# Nanobody mutations against the flagellar protein FliJ

The target is FliJ from Bacillaceae: MSGRNNFQKLIKIKESEKNQILSDYQTSVSEFEDVAEQLYSFMKKKEDLESTQQQKLKQGLSIYEMRHQQSFISNLEQTIAYYQKLVIKARNKMQFVQDKLLEKNIEVKKYEKIYDNSQKAYLESIHLFESKFMDEISIQQYINRGN

The starting nanobody, numbered sequentially along its chain: QVQLVESGGGLVQAGDSLRLSCAASGRLFSLATYGWFRQALGKEREFVAVITGSDGTTYYTDSVKGRFTISRDNAKNTVYLQMNSLKPEDTAVYYCARLPLALERVLANPDFYPYWGQGTQVTVSS

Folding the sequences together gives this model.
């Protein structure tokens, strides 16, 4: 029965490890969403500029204005490509931490199940012993009262 | 910062309908996955329904299938849970939750949702 206390301590250690991974997961989600939001904002800015350029071409855009806008759009494309790489890296990190958390969650539940089954068996044996002990005490009290 | 605010809860009779709303603020509403979870008194938080950000696919726990419908309105940044044929067993605090894309194995597991609303109480009397 002393091994049961060590097993409870092991479960607590495993839960602490899970909680650390959960914290890393939450951080990785925030980092992913930060770079994804920046990528989206740059892509939206590019779409808006391309739409504006199409409207101005219908109205007679000058060569200087067209070259300036194309240069700016080209710089946005370079920035978008940079953030696409950052998003991929952050997504991969998030998925890696998610897999670790899933594995640890399964491990913790497995140990908890083993402990619960062992505890149920132990409590059942105590109840049986207590019931048998109480029956013997009652018999002894009956015998003594007749004396 | 992502914020989720549920509304639409209340006290209703068995057989009634309710529509819950989850107003989502912040970034990338249309790309995120949203779920509804519920927690009855003395019980653990359990999965109810989810709508994915990638293709709008929906999943439901068996006990609400055919009665509840999850949907979203991207123009209003709002996720809905239409609850029909309510039963006393549906009594719980209902929570809206948000998950980033690409985790189909964990859609029903509340441990993997980093963002939560404060909840709205639904009480169904017999």
């Amino acid at each position: 029965m002393s091994g049961r206390n060590n097993f409870q301590k092991l479960i607590k250690i495993k839960e602490s490890e899970k909680n650390q991974i959960l914290s890393d997961y939450q951080t990785s989600v925030s980092e992913f969403e930060d770079v994804a939001e920046q990528l989206y904002s740059f892509m939206k800015k590019k779409e808006d500029l391309e739409s504006t350029q199409q409207q101005k071409l219908k109205q007679g855009l000058s060569i200087y204005e067209m070259r300036h806008q194309q240069s700016f759009i080209s710089n946005l494309e370079q920035t978008i490509a940079y953030y696409q790489k950052l998003v991929i890296k952050a997504r991969n990190k998030m998925q890696f931490v998610q897999d670790k958390l899933l594995e640890k969650n399964i491990e913790v539940k497995k140990y908890e199940k083993i402990y619960d089954n062992s505890q149920k068996a132990y409590l059942e044996s105590i109840h049986l012993f207590e019931s048998k002990f109480m029956d013997e005490i009652s018999i002894q009290q009956y015998i003594n009262r007749g004396n | 910062q992502v914020q989720l605010v549920e509304s639409g809860g209340g006290l209703v009779q068995a057989g009634d309908s309710l529509r819950l709303s989850c107003a989502a603020s912040g970034r990338l509403f249309s790309l995120a996955t949203y779920g509804w979870f519920r927690q009855a008194l003395g019980k653990e938080r359990e999965f109810v329904a989810v709508i994915t950000g990638s293709d709008g696919t929906t999943y439901y726990t068996d006990s609400v299938k055919g009665r509840f419908t999850i949907s979203r309105d991207n123009a209003k940044n709002t996720v809905y849970l239409q609850m029909n044929s309510l039963k006393p067993e549906d009594t719980a605090v209902y929570y809206c939750a948000r998950l980033p894309l690409a985790l189909e194995r964990v859609l029903a597991n509340p441990d993997f949702y980093p963002y939560w609303g404060q909840g709205t109480q639904v009480t169904v009397s017999s």

Every structure and binding effect described here is computed, not measured.

## L28→G and Y115→W

Binder L28, in CDR1, rests against target A36, E37 and Y40, while Y115, in CDR3, touches and hydrogen-bonds to target E33. Predicted binding worsens, and no reliable pose emerges. Glycine gives up the side chain and tryptophan the hydroxyl, so either could be responsible.

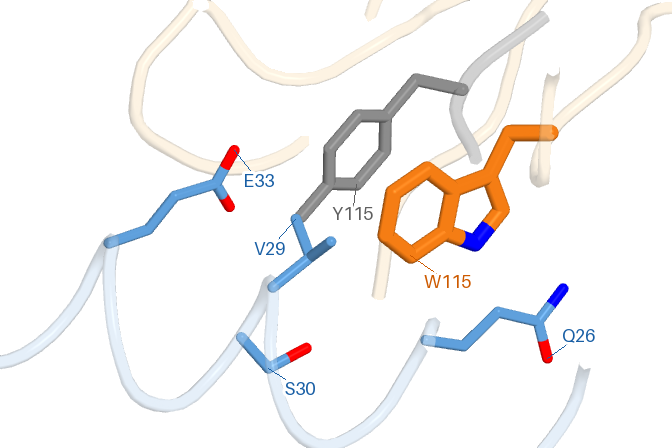
Y115→W near target V29 and E33, with the old side chain gray, the new one orange and target residues blue. Here and below, any dashes link polar atoms that lie close in one sampled model; the text counts only contacts that most of the models share.

## L103→Y

In CDR3, L103 lies against target Q98. The mutated binder is predicted to be comparable to the starting design, which stays. Tyrosine keeps Q98 and adds packing and a hydrogen bond with target D99. The salt bridges from binder R27 to target E37 and binder R105 to D99 disappear, perhaps cancelling the gain.

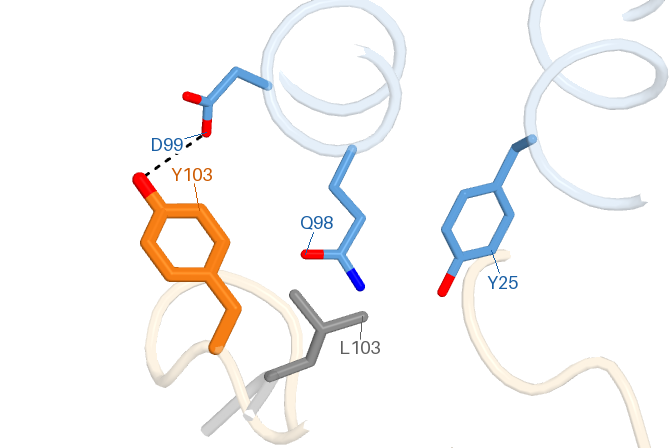
L103→Y with target Y25, Q98 and D99.

## P100→R and Y115→K

CDR3's P100 sits on target V29 and F32, and Y115 bonds to target E33. This variant is predicted to bind worse, and its placement is uncertain. Although E33 is acidic, the new positive charges may be poor substitutes for rings beside a hydrophobic patch.

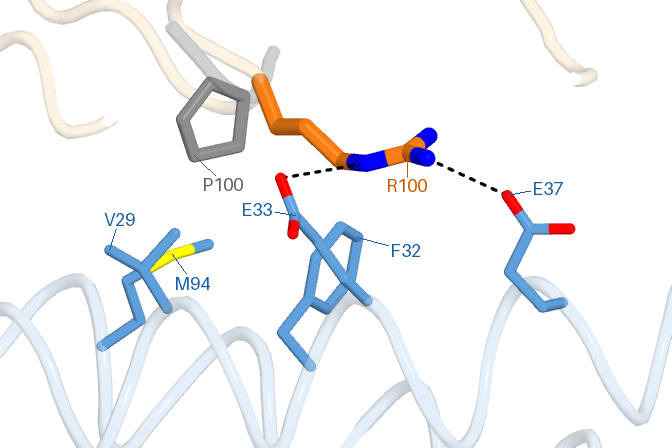
P100→R with target V29, F32, E33 and M94.

## R98→Q and L99→I

In CDR3, R98 forms a salt bridge with target E33, and L99 grazes target Y25. The pair is expected to be detrimental to binding and yields no dependable pose. Glutamine removes a charge and isoleucine's branching may disturb the loop, but their effects cannot be separated.

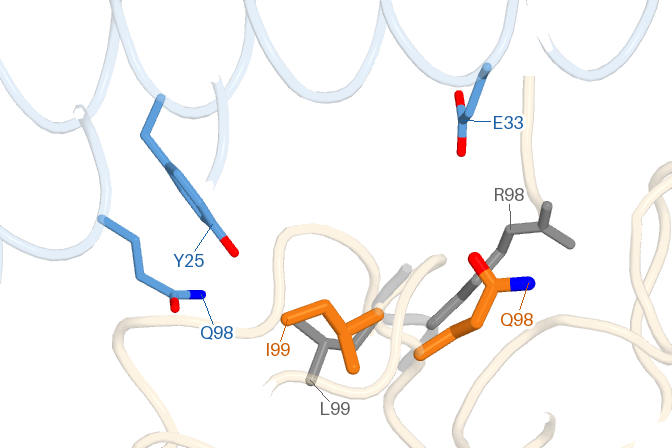
R98→Q and L99→I with target Y25, E33 and Q98.

## F112→Y and P114→E

CDR3's F112 packs against target Y25, L101 and L102 and makes a backbone hydrogen bond with Y25; P114 brushes target V29. These mutations compromise predicted affinity and leave the pose unresolved. Both add polarity beside hydrophobic target residues, and losing proline may also loosen the loop.

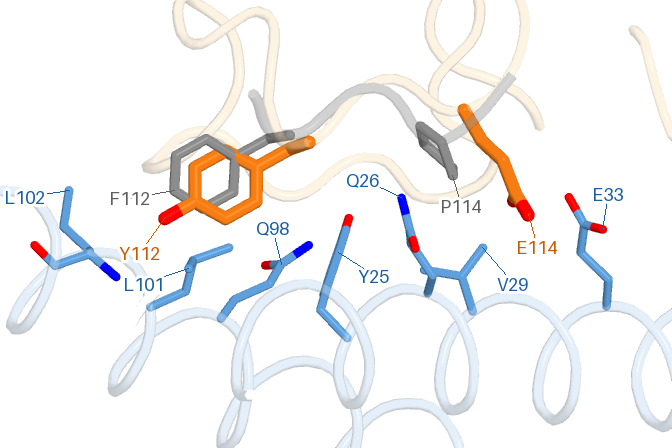
F112→Y and P114→E with target Y25, V29, L101 and L102.

## L28→W and L103→K

Binder L28 contacts target A36, E37 and Y40, and L103 contacts target Q98. The computed verdict is worse binding, with no trustworthy pose. Tryptophan may be too bulky against the helix, though lysine could also be at fault.

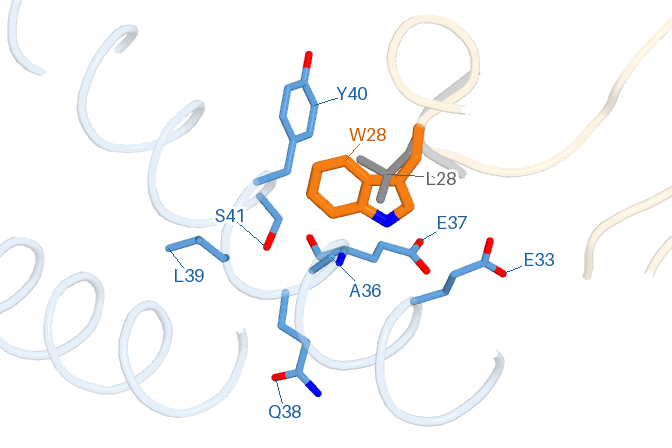
L28→W, laid onto the earlier design's pose, with target A36, E37 and Y40.

## L28→M and L103→Y

The same leucines change, L28 beside target A36, E37 and Y40, and L103 beside target Q98. The model puts this binder level with the starting design, which is retained. Methionine keeps A36 and Y40, while tyrosine only skims target Q98 and D99. Since tyrosine alone is also predicted to be neutral, a flexible, leucine-sized hydrophobe seems acceptable at 28.

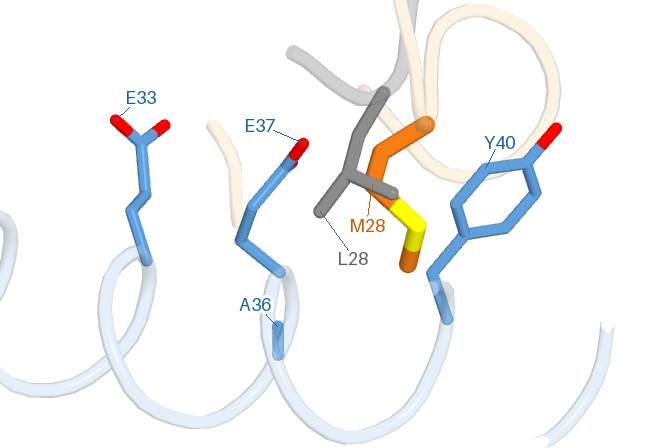
L28→M with target E33, A36, E37 and Y40.

## R27→Y and F112→W

CDR1's R27 forms salt bridges with target D34 and E37, and F112 lies on target Y25, L101 and L102. The variant is expected to bind worse, and no convincing complex is found. Lost charge pairing or crowding by the larger ring could each explain this.

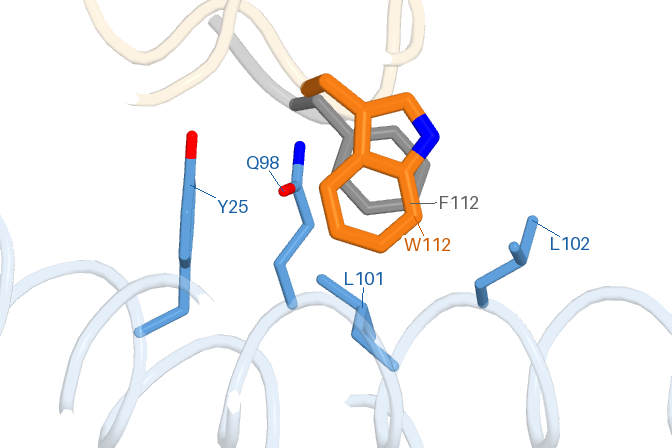
F112→W with target Y25, Q98, L101 and L102.

## P100→F and D111→L

Binder P100 touches target V29 and F32, and D111, also in CDR3, pairs with target K18. Together the mutations are predicted to be highly beneficial, and this becomes the best design so far. F100 packs against target F32 and E33, and L111 against target L22, L101 and N105.

Binder R98 loses its salt bridge, and binder R27 replaces L28 against target Y40. The added hydrophobic burial plausibly outweighs the lost charge pairs, though this variant cannot apportion the credit.

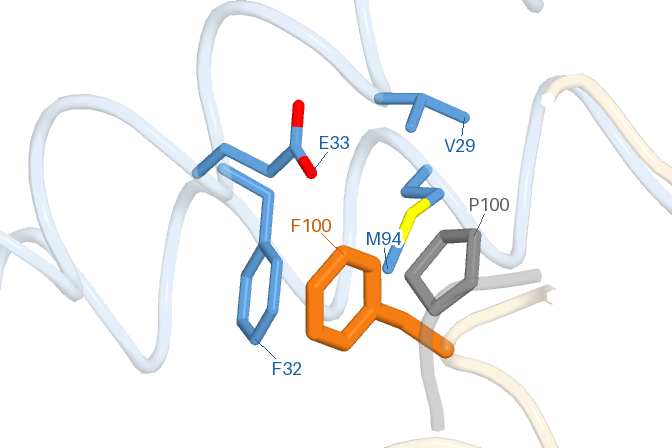
P100→F with target V29, F32, E33 and M94.

## R27→L and L101→K

Binder R27 now pairs with target E37 and leans on Y40, while binder L101, in CDR3, lies along target M94, Q95 and Q98. Modelled affinity falls relative to the best design so far. The pose shifts: L27 has no persistent contact, and K101 forms a salt bridge with E37. Moving the positive charge between loops may pull the nanobody out of position.

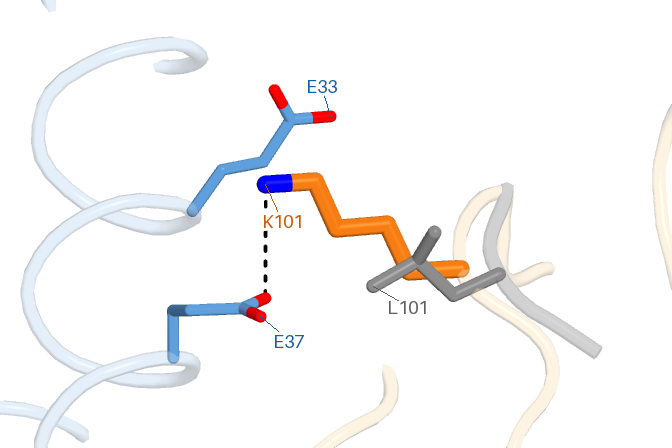
L101→K with target E33 and E37, the old binder laid onto the new pose.

## F100→P and L103→N

Binder F100 contacts target F32 and E33, and L103 only grazes target Q95, Q98 and D99. Predicted binding improves, and both mutations are carried forward. P100 touches target V29 and E33, and N103 hydrogen-bonds to Q98. Binder R98 regains its bridge to E33, and Y115 reaches V29. A small amide may suit the polar surface near 103 better than a loosely engaged leucine.

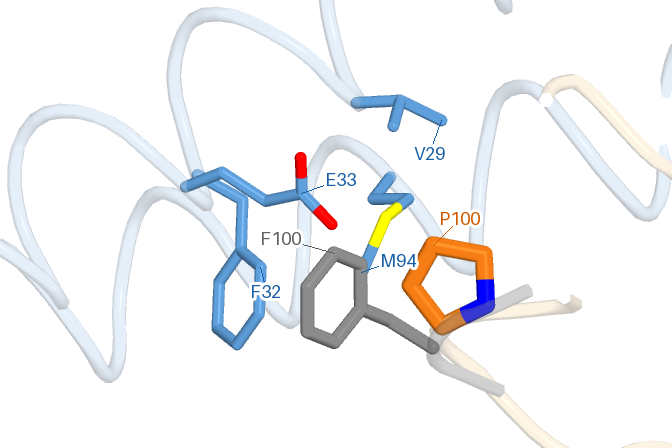
F100→P with target V29, F32, E33 and M94.

## R98→M

Binder R98 is paired with target E33. With methionine there, the binder is predicted to match the best design so far, so arginine stays. M98 makes no lasting target contact, suggesting that the bridge contributes little in this design.

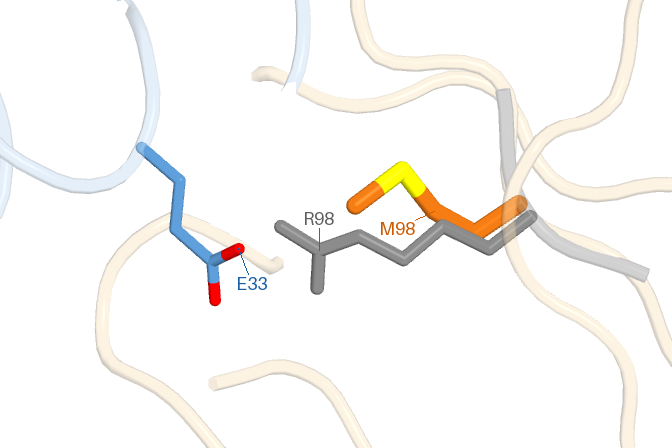
R98→M with target E33.

## P100→F

Binder P100 rests on target V29 and E33. This variant is predicted to bind better and becomes the best design so far. Phenylalanine keeps both contacts and adds target F32 and M94, while binder L28 gains E33. The larger ring apparently covers the hydrophobic patch more fully.

This design differs from the earlier F100 and L111 design only by L103→N, so asparagine appears to account for the predicted gain when proline returned.

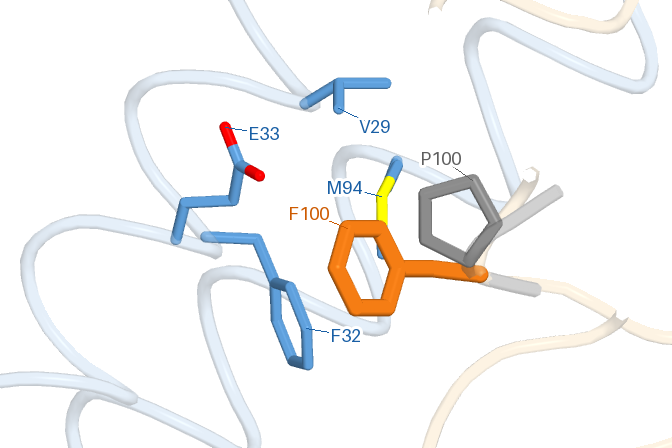
P100→F with target V29, F32, E33 and M94.

## R27→M and L111→Q

Binder R27 packs against target E37 and Y40 and forms a salt bridge with E37; L111 covers target L22, L101 and N105. The pair is computed to be detrimental to binding and is not kept. Methionine preserves the packing without the bridge, and glutamine only brushes target K18, L22 and N105. Lost charge pairing, reduced burial or both could be the cause.

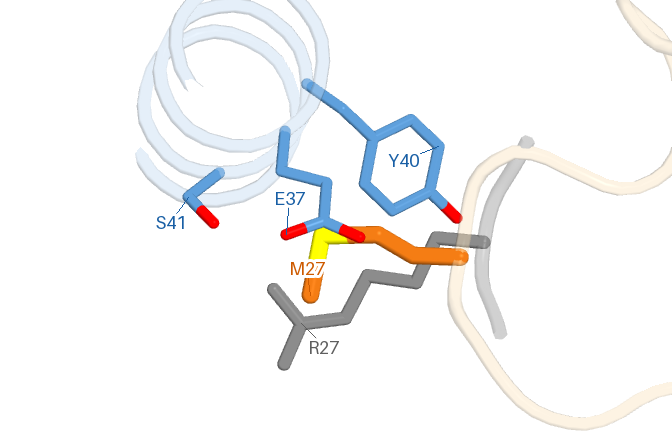
R27→M with target E37, Y40 and S41.

## F112→L

Binder F112 lies against target Q98, L101 and L102, with a backbone hydrogen bond to Y25. Leucine lowers the computed affinity, so phenylalanine stays. The hydrogen bond and the Q98 and L101 contacts survive, but both this residue and binder V106 lose target L102. Leucine seems too small to fill the site.

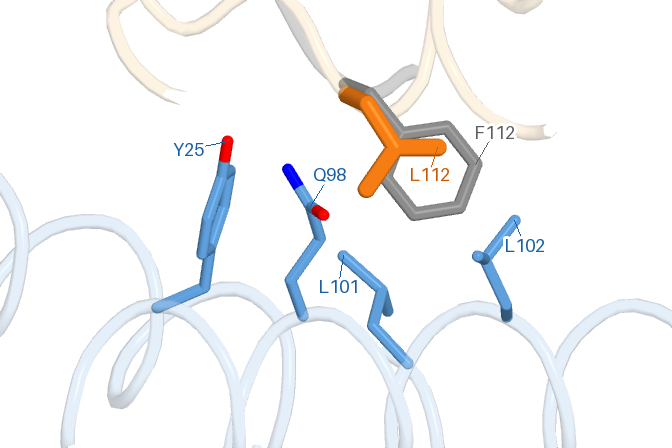
F112→L with target Y25, Q98, L101 and L102.

## R27→Y and L28→N

Binder R27 engages target E37 and Y40, and L28 sits on target E33, A36 and E37. Predicted binding is far worse. Tyrosine retains only packing against E37, and asparagine just skims A36 and Y40. Binder F100 also loses target V29, which a new hydrogen bond from binder N103 to target D99 does not offset. Removing both charge and hydrophobic contact probably weakens CDR1's hold in the model.

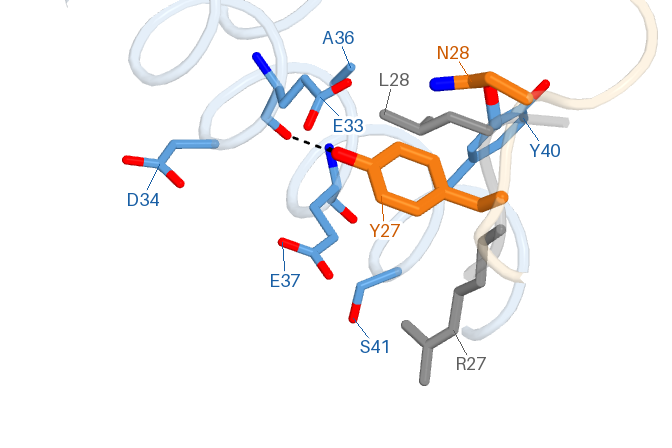
R27→Y and L28→N with target E33, A36, E37 and Y40.

## The final design and what FliJ favors

The best design overall carries P100→F, L103→N and D111→L. It is predicted to bind far better than the start, with a confidently modelled interface.

Its sequence: QVQLVESGGGLVQAGDSLRLSCAASGRLFSLATYGWFRQALGKEREFVAVITGSDGTTYYTDSVKGRFTISRDNAKNTVYLQMNSLKPEDTAVYYCARLFLANERVLANPLFYPYWGQGTQVTVSS

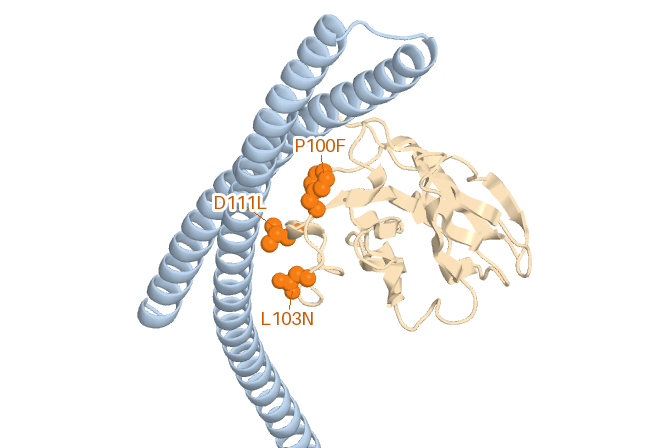
The final complex, with the target pale blue, the binder pale orange and side chains that differ from the start as orange spheres.

The predictions favor hydrophobic CDR3 side chains laid across FliJ's helices. Binder F100 covers target V29, F32, E33 and M94, and binder F112 meets target Q98, L101 and L102; at each position, phenylalanine beats a smaller residue in a direct computed comparison. Binder L111, on target L22, L101 and N105, and binder L101, on target R91, M94, Q95 and Q98, also look worth keeping, although neither is tested alone.

At binder 103, asparagine is preferred to leucine, but its hydrogen bond is not a steady feature of the final interface, so the reason remains uncertain. In CDR1, the models favor arginine at 27, facing target E37, and a medium-sized hydrophobe at 28, against target A36. Binder P114 and Y115 complete the contact around target V29 and E33, while R98's salt bridge appears dispensable.

The predictions argue against shrinking F112. With less certainty, because these mutations come in pairs, they also discourage removing R27's charge, replacing Y115, making position 28 tiny, bulky or polar, and putting charged or polar side chains at binder positions 100, 101, 111, 112 or 114.